# Side-chain replacements in a nanobody against a clostridial phosphatase domain

The surface covered by this nanobody was a patchwork of loops and helical segments, with hydrophobic side chains lying among polar groups and exposed backbone. It belonged to a phosphotyrosine protein phosphatase I domain-containing protein from Clostridia.

The target sequence: MKKILFVCTGNTCRSPMAEVLFNKMLKERNITDISASSAGIAAYTGSPASDNAMAAVKELGADLSQHKARLVTRRLIEESDEIYCMSDSHAKALIGLFPEAEDKIRVLGGGIEDPFGGDINVYRACRDQILAALNDIIKR

The starting nanobody: QLQLVESGGGLVQAGGSLRLSCTASGSVVGEGWFRQGPGKEREFVAYILLGNGITYYADSVKGRFTISRDNAKNTLYLQMNSLKSEDTAVYYCAALESVDEDDLVWGKGTRVTVSS

Predicted structure:
């Protein structure tokens, strides 16, 4: 089982959307040897996904209603085969905390704009940016 | 047990400035600020990693807030300029004690009220 980890700051917006959309794409393609999860560098543990993140992915048939934010830990980094950060800054943070994992840390699509504080249209744009980047990953 | 003590909250007029402080009782690998406005979820504001000094800001505060640290005093600061009514919240100091922990350590919070 290849494990992919998506990382943002709070694990309530970008990385949960990336997780649920990627797992949906894997299921649609009958890919059973890859799975995705998500975490945050500075997560408030147990927080739900933001309402707009849940609404935006629900429009595409994905469900974030069970999401609970969690903190990136050494164990989670060690268990992951590939790590996709939402920005260069997130990647630098993870490399600083886990220098031994540098070779598996990447930036999703060159960076995903932070939708935090925006309305549903901002979250839709973020979701579509994420989806485009995920399509590039899955073609590899 | 790591303890975090915030101070510096208060009432301030829109457009004003305020500086928050957070003193830690022990070592941390990362430290930052979250806030919770009335009826809202607790949200990220700013964070600093001690090993490399990299800082992160929520887009809503970029250019207005500056996070910094005085390592000799083991004290974290948040300089808040150009305050807006939507910045009204309880501000919490939070710290990552080590990368083996699965939760942040939290302060009790300090209240900031921005009046128009």
């Amino acid at each position: 089982m290849k494990k992919i980890l998506f990382v943002c700051t709070g694990n309530t917006c970008r990385s949960p959307m990336a997780e649920v959309l990627f797992n949906k794409m894997l299921k649609e393609r009958n890919i059973t040897d890859i799975s995705a999860s998500s975490a945050g560098i500075a997560a408030y543990t147990g927080s739900p996904a933001s309402d707009n993140a849940m609404a935006a992915v629900k429009e595409l048939g994905a469900d974030l209603s069970q999401h609970k934010a969690r903190l990136v830990t050494r164990r989670l980094i060690e268990e992951s085969d590939e790590i996709y950060c939402m920005s260069d800054s997130h990647a630098k943070a993870l490399i600083g905390l886990f220098p031994e994992a540098e070779d598996k840390i990447r930036v999703l699509g060159g960076g995903i704009e932070d939708p935090f504080g925006g309305d549903i249209n901002v979250y839709r744009a973020c979701r579509d940016q994420i989806l485009a980047a995920l399509n590039d990953i899955i073609k590899r | 047990q790591l303890q975090l003590v915030e101070s510096g909250g208060g009432l301030v007029q829109a457009g004003g400035s305020l500086r928050l402080s957070c003193t830690a009782s022990g070592s941390v690998v990362g430290e930052g600020w979250f806030r919770q406005g009335p009826g809202k979820e607790r949200e990220f504001v700013a964070y600093i990693l001690l090993g490399n000094g990299i800082t992160y800001y929520a887009d809503s505060v970029k250019g207005r807030f500056t996070i910094s640290r005085d390592n000799a005093k083991n004290t974290l600061y948040l300089q808040m300029n150009s305050l807006k009514s939507e910045d009204t919240a309880v501000y919490y100091c939070a710290a990552l004690e080590s990368v083996d922990e699965d939760d942040l350590v939290w302060g009790k919070g300090t209240r900031v009220t921005v009046s128009s």

Every structure and binding outcome here was computed, not measured. Each round compared a variant with the working design, the best one up to that point. Residues were numbered sequentially along each chain, without an antibody numbering scheme.

## Round 1: L104Y

Evaluating L104Y suggested better binding. The binder's leucine had rested against target L71. Tyrosine kept that contact and added hydrogen bonds to the backbone of target A42 and A43, while binder Y56 picked up target I41. The longer, aromatic side chain probably helped by bridging two loops, and it entered the working design.

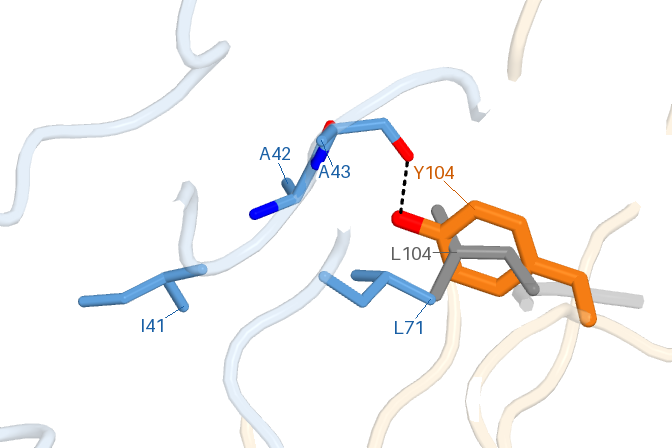
L104Y beside target I41, A42, A43 and L71, with the old side chain gray, the new one orange and the target's residues blue. Only one of the repeated predictions is pictured each time, with dashes for its possible hydrogen bonds; the description keeps to bonds found in a majority of the models.

## Round 2: L49F

Under L49F, predicted affinity went down. The binder's leucine lay against A93 and L97 on a target helix, and phenylalanine touched both, plus target I41. That extra contact did not explain the loss, though a rigid ring may have fitted less comfortably. Leucine stayed.

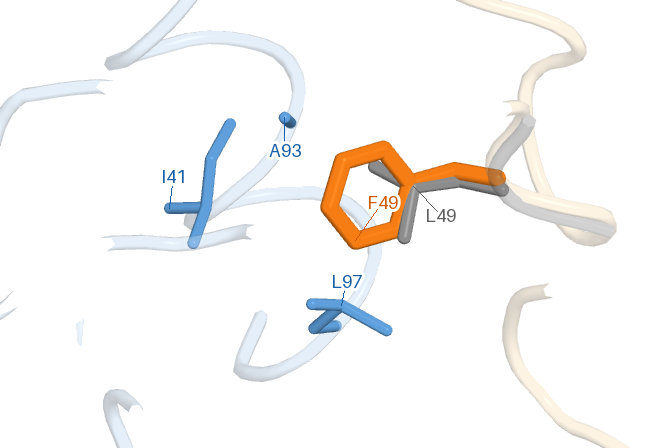
L49F with target I41, A93 and L97.

## Round 3: E31M and L96R

In terms of modelled binding, E31M with L96R was an improvement. Binder position 31 had no lasting target contact before or after. At position 96, leucine had only grazed target L71, whereas arginine lay along it and hydrogen-bonded to the backbone of target V72. This made arginine the likelier contributor, although the round did not separate the two. Both were carried forward.

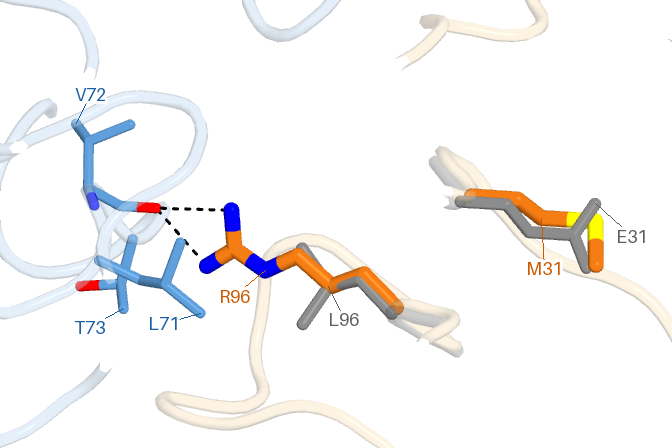
L96R and E31M, shown with target L71, V72 and T73.

## Round 4: L49R

With L49R, the complex was expected to form far less readily. Leucine had nestled among target I41, A93 and L97, but the arginine variant could not be placed reliably, so its contacts were unknown. Pushing a charge into that hydrophobic patch was plausibly costly. The working design kept leucine.

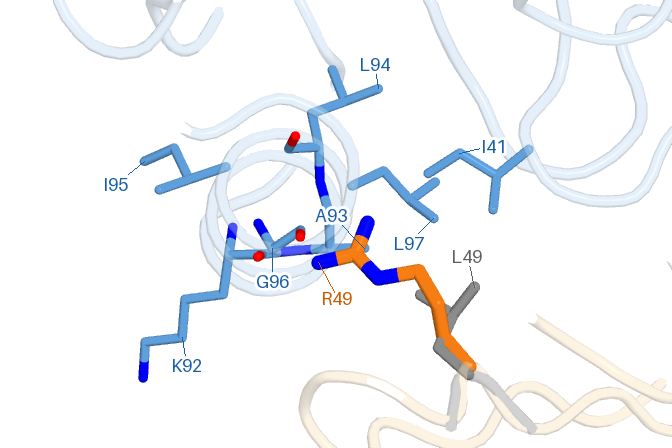
L49R laid onto the earlier design's pose, with target I41 and K92 through L97.

## Round 5: D100P

The calculation for D100P pointed to much poorer binding, and aspartate was retained. It had formed a salt bridge with target R74, which proline scarcely reached. The backbone hydrogen bond between binder V99 and target R74 also vanished, as did the bond from binder D103 to target T45. Proline removed a charge and probably distorted the loop too. New contacts from binder V29 to target L97 and binder Y104 to target A42 did not compensate.

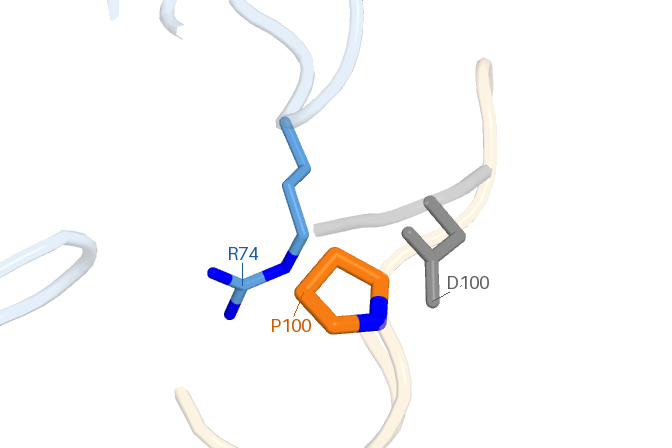
D100P beside target R74.

## Round 6: R96L and D103E

Under R96L and D103E, computed affinity fell, and neither was kept. Returning to leucine gave up the hydrogen bond to target V72 and most of the contact with target L71. Glutamate, one carbon longer than aspartate, lost the bond to target T45 and merely brushed L71. Either loss could have mattered.

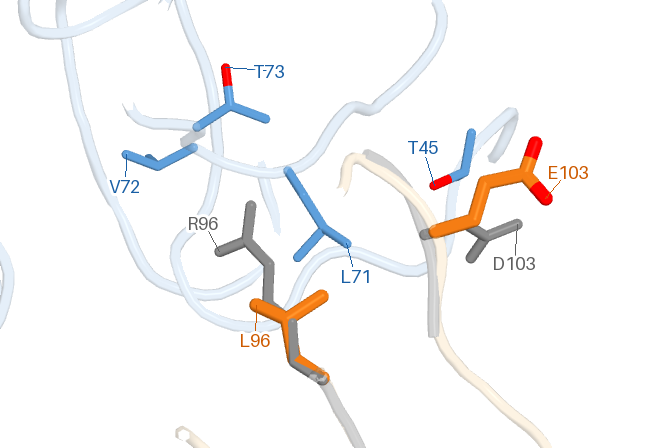
R96L and D103E with target T45, L71, V72 and T73.

## Round 7: R96Q and D102Q

For predicted binding, R96Q with D102Q was a large step backward. Binder Q96 only skimmed target I41, L71 and V72, perhaps too short to reproduce arginine's hold. Binder Q102 engaged more than aspartate had, making a backbone hydrogen bond with target T45 and leaning on target T73, but binder D103 lost its own bond to T45. The pair was dropped.

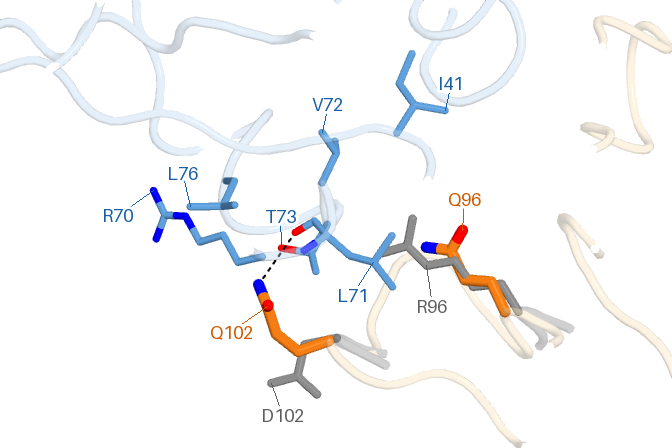
R96Q and D102Q near target I41, L71, V72 and T73.

## Round 8: Y56N

With Y56N, the complex was expected to form about as readily. Tyrosine had covered target T9, I41 and H90, while asparagine made only glancing contact with target T9, S89 and H90. Binder Y47 gained target I41, and binder D59 lost target F116. Y47 may have partly filled in for the missing ring. The working design kept Y56.

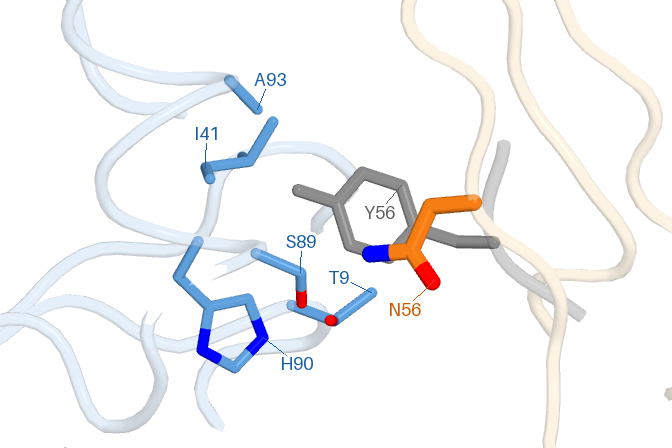
Y56N among target T9, I41, S89, H90 and A93.

## Round 9: V99S and D100A

Evaluating V99S with D100A suggested much poorer binding, so both were set aside. Serine preserved the backbone bond to target R74 and the contact with target F98, but lost valine's packing against target R74 and L97. Alanine could not form the salt bridge, and binder D103 let go of target T45. Hydrophobic cover and charge pairing disappeared together, leaving their shares of the cost unclear.

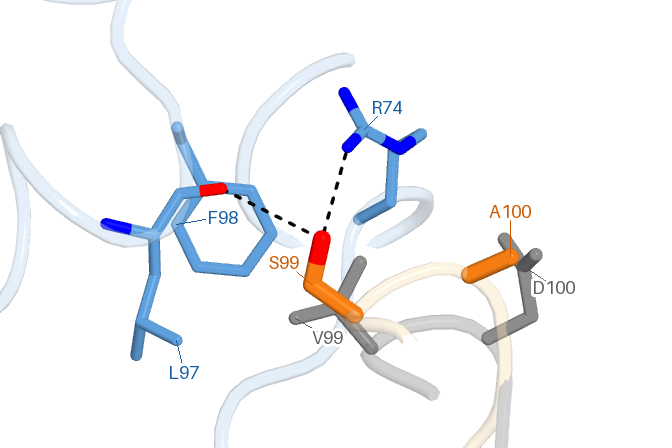
V99S and D100A with target R74, L97 and F98.

## Round 10: L49F and N52W

Under L49F and N52W, modelled affinity went down. Phenylalanine met the same three target residues as leucine. Tryptophan traded asparagine's hydrogen bond to the backbone of target K92 for packing against target K92 and G96. Binder Y56 and D102 gained hydrogen bonds with target S89 and T45, respectively. Since L49F had already fared worse alone, tryptophan's effect remained uncertain. Neither was adopted.

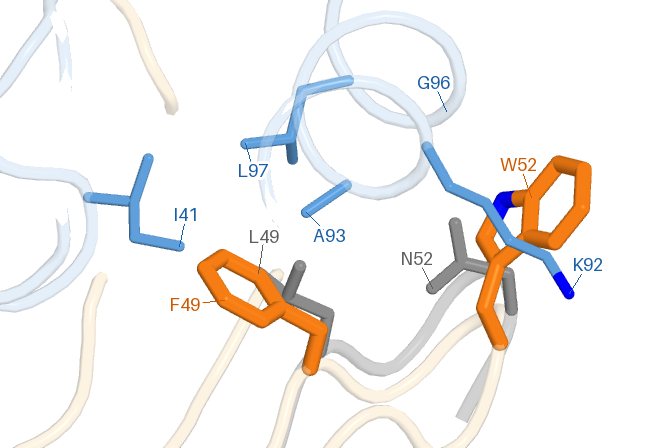
L49F and N52W with target I41, K92, A93, G96 and L97.

## Round 11: N52Q and Y104V

In computed binding, N52Q with Y104V fell far behind the working design and was discarded. Glutamine touched target G96 but lost the bond to target K92. Valine lost both bonds to target A42 and A43 and hardly reached target L71, while binder D103 released target T45. Valine was probably too small to span the loops, though glutamine may have shared the cost.

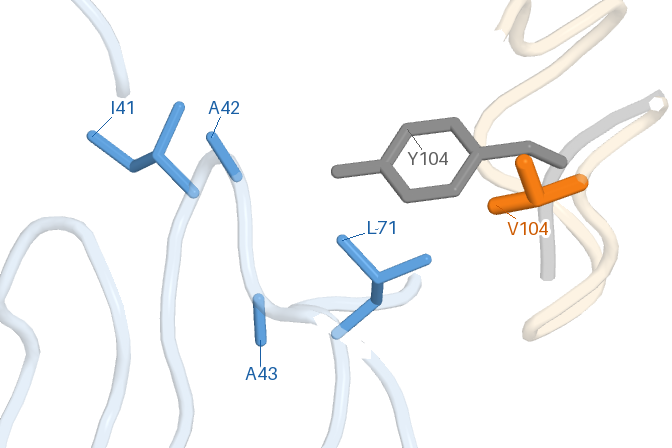
Y104V beside target I41, A42, A43 and L71.

## Round 12: V99Y and Y104W

With V99Y and Y104W, the complex was predicted to form less readily. Binder Y99 kept the backbone bond to target R74 and the contacts with target L97 and F98, but no longer packed against R74. Binder W104 touched target A42 and L71 and bonded only to target A43, while binder Y47 gained target I41. Each larger side chain had surrendered an interaction, a possible reason for the decline. Neither was kept.

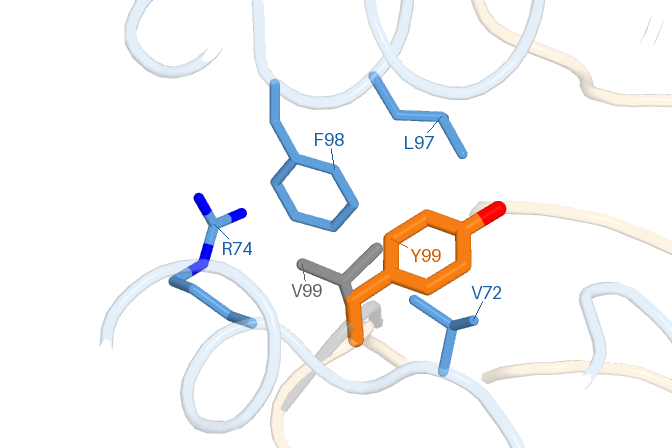
V99Y with target V72, R74, L97 and F98.

## Round 13: V99Y and D103F

The calculation for V99Y with D103F indicated much poorer binding, and the working design stood. Tyrosine again lost valine's packing against target R74. Phenylalanine could not replace aspartate's hydrogen bond to target T45 and only grazed target L71. A bulky hydrophobe seemed ill suited to this polar position, although its effect was not isolated.

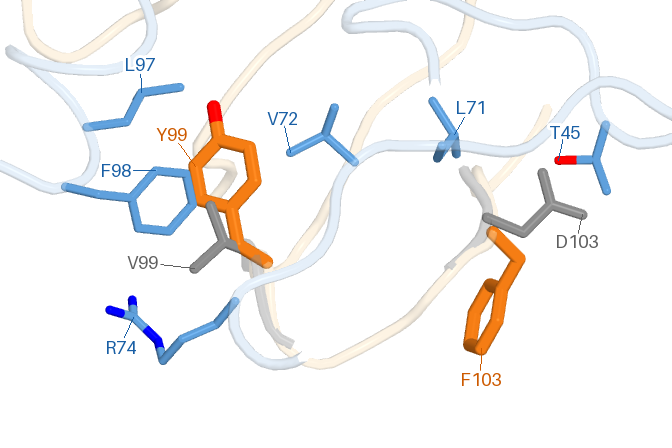
V99Y and D103F with target T45, L71, R74, L97 and F98.

## Round 14: L49F and Y104L

Under L49F and Y104L, expected affinity declined, and both were rejected. Position 49 kept its partners, while binder L104 held target L71 without tyrosine's hydrogen bonds. Binder Y56 shifted from target T9 toward target S89 and the H90 backbone, and binder D59 lost target F116. The result agreed with the separate comparisons in rounds 1 and 2.

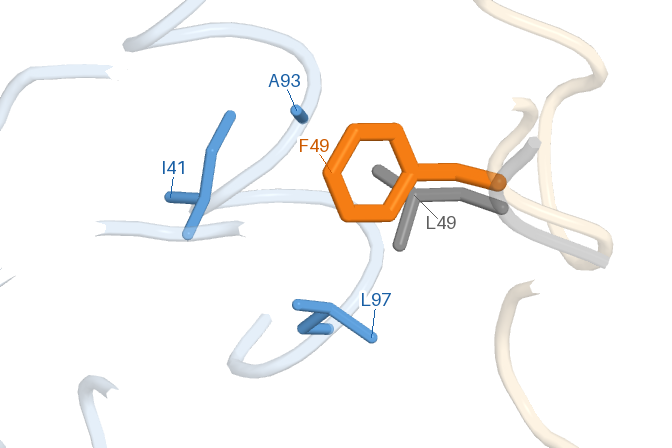
L49F beside target I41, A93 and L97.

## Round 15: Y104W

In terms of predicted binding, Y104W alone was a step backward. Tryptophan lay against target A42 and L71 and kept the bond to target A43, but lost the one to A42. Binder Y56 gained target S89, and binder D59 lost target F116. The double ring may have fitted less well than a single one, which could also account for round 12. Tyrosine stayed.

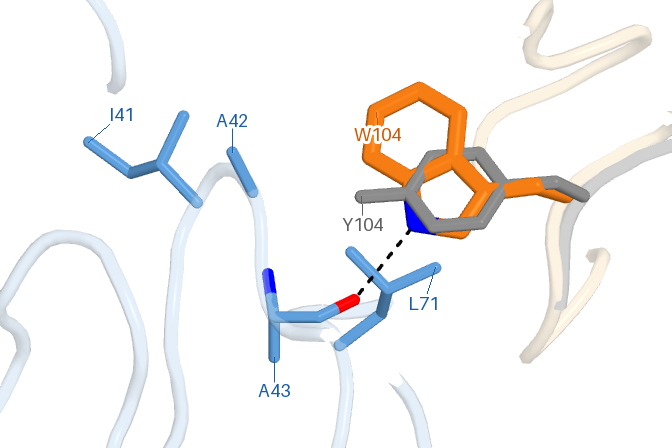
Y104W with target I41, A42, A43 and L71.

## Round 16: E101R

After E101R, the complex was expected to form about as readily, and glutamate remained. Both side chains only brushed target T73, which probably explained why reversing the charge was tolerated. Binder D59 was no longer near the like charge of target D114, and binder D103 lost its bond to target T45. Losing that bond was therefore not always costly.

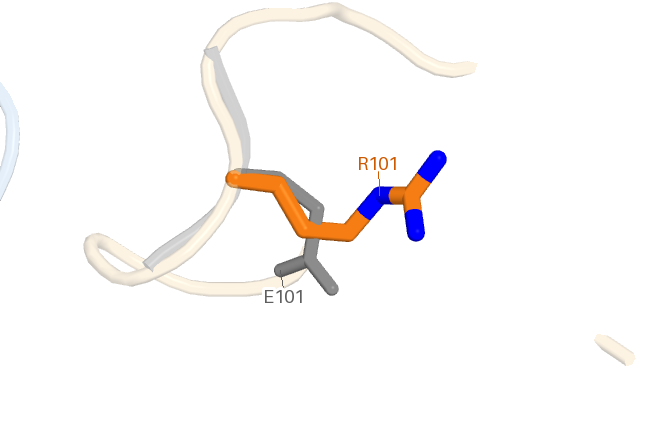
E101R, with no target residue close enough to be drawn.

## Round 17: D102E

Evaluating D102E suggested essentially unchanged binding. Aspartate had hovered at the edge of target T45, L71 and T73, and glutamate made a backbone hydrogen bond with T45. The charge was conserved and such a bond needs no particular side chain, so the extra length apparently offered little. Aspartate was retained.

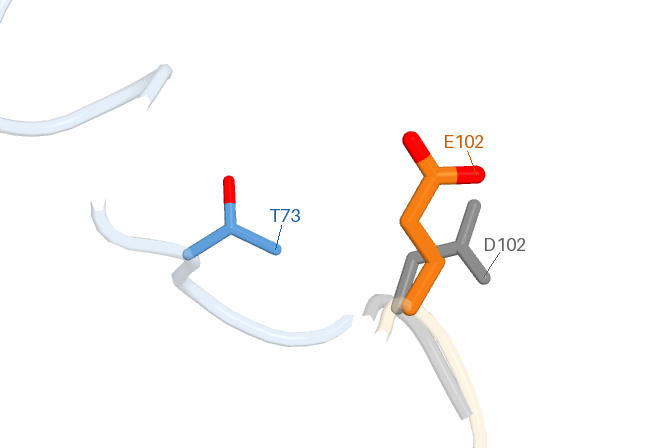
D102E beside target T73.

## Round 18: G51R and Y104F

Under G51R and Y104F, predicted affinity went up, and both joined the working design. Glycine had made no stable contact, whereas arginine rested on target G96 and hydrogen-bonded to its backbone. Phenylalanine gave up tyrosine's hydrogen bonds but set its ring against target A42 and L71.

Elsewhere, binder Y47 gained target I41, and binder Y56 and D102 gained hydrogen bonds with target S89 and T45. Binder D59 left both target F116 and the like-charged target D114. Arginine may have supplied a new anchor while the ring preserved the fit, but neither replacement was tested alone.

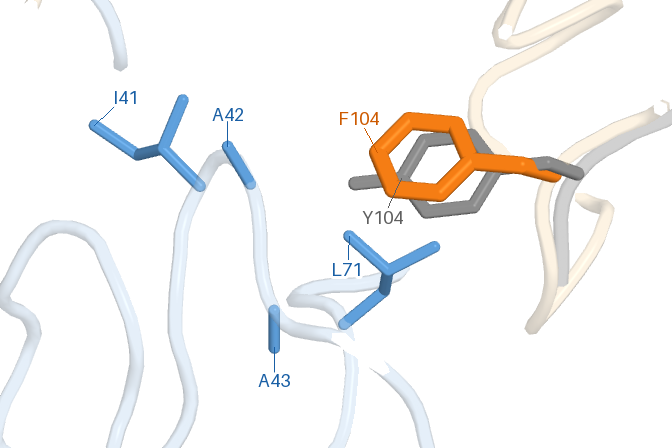
Y104F with target I41, A42, A43 and L71.

## The design with E31M, G51R, L96R and L104F

The variant from round 18 ranked highest in the series, with far better predicted binding than the start and a confidently modelled interface.

Its sequence: QLQLVESGGGLVQAGGSLRLSCTASGSVVGMGWFRQGPGKEREFVAYILLRNGITYYADSVKGRFTISRDNAKNTLYLQMNSLKSEDTAVYYCAARESVDEDDFVWGKGTRVTVSS

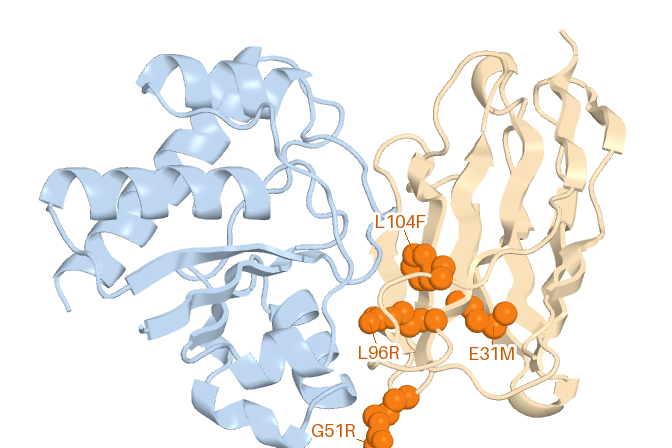
The whole final complex, with the target pale blue, the binder pale orange and the side chains that differ from the start as orange spheres.

## What this target wanted from a binder

The predictions favored modest hydrophobic side chains around target L97: leucine at binder position 49, also meeting target I41 and A93, and valine at 99, also meeting target R74 and F98. Next door, they favored aspartate at 100, paired with target R74.

Around target L71, they favored arginine at binder position 96, reaching the target V72 backbone, and a single aromatic ring at 104. Support for binder R51 against target G96 and binder D103 against target T45 came only from paired replacements. Binder positions 56, 101 and 102 tolerated the single changes tried.

The predictions argued against arginine or phenylalanine at binder position 49, proline at 100, and leucine or tryptophan at 104. Every variant that gave up binder R96, V99, D100 or D103 also ranked lower, often with a second replacement alongside.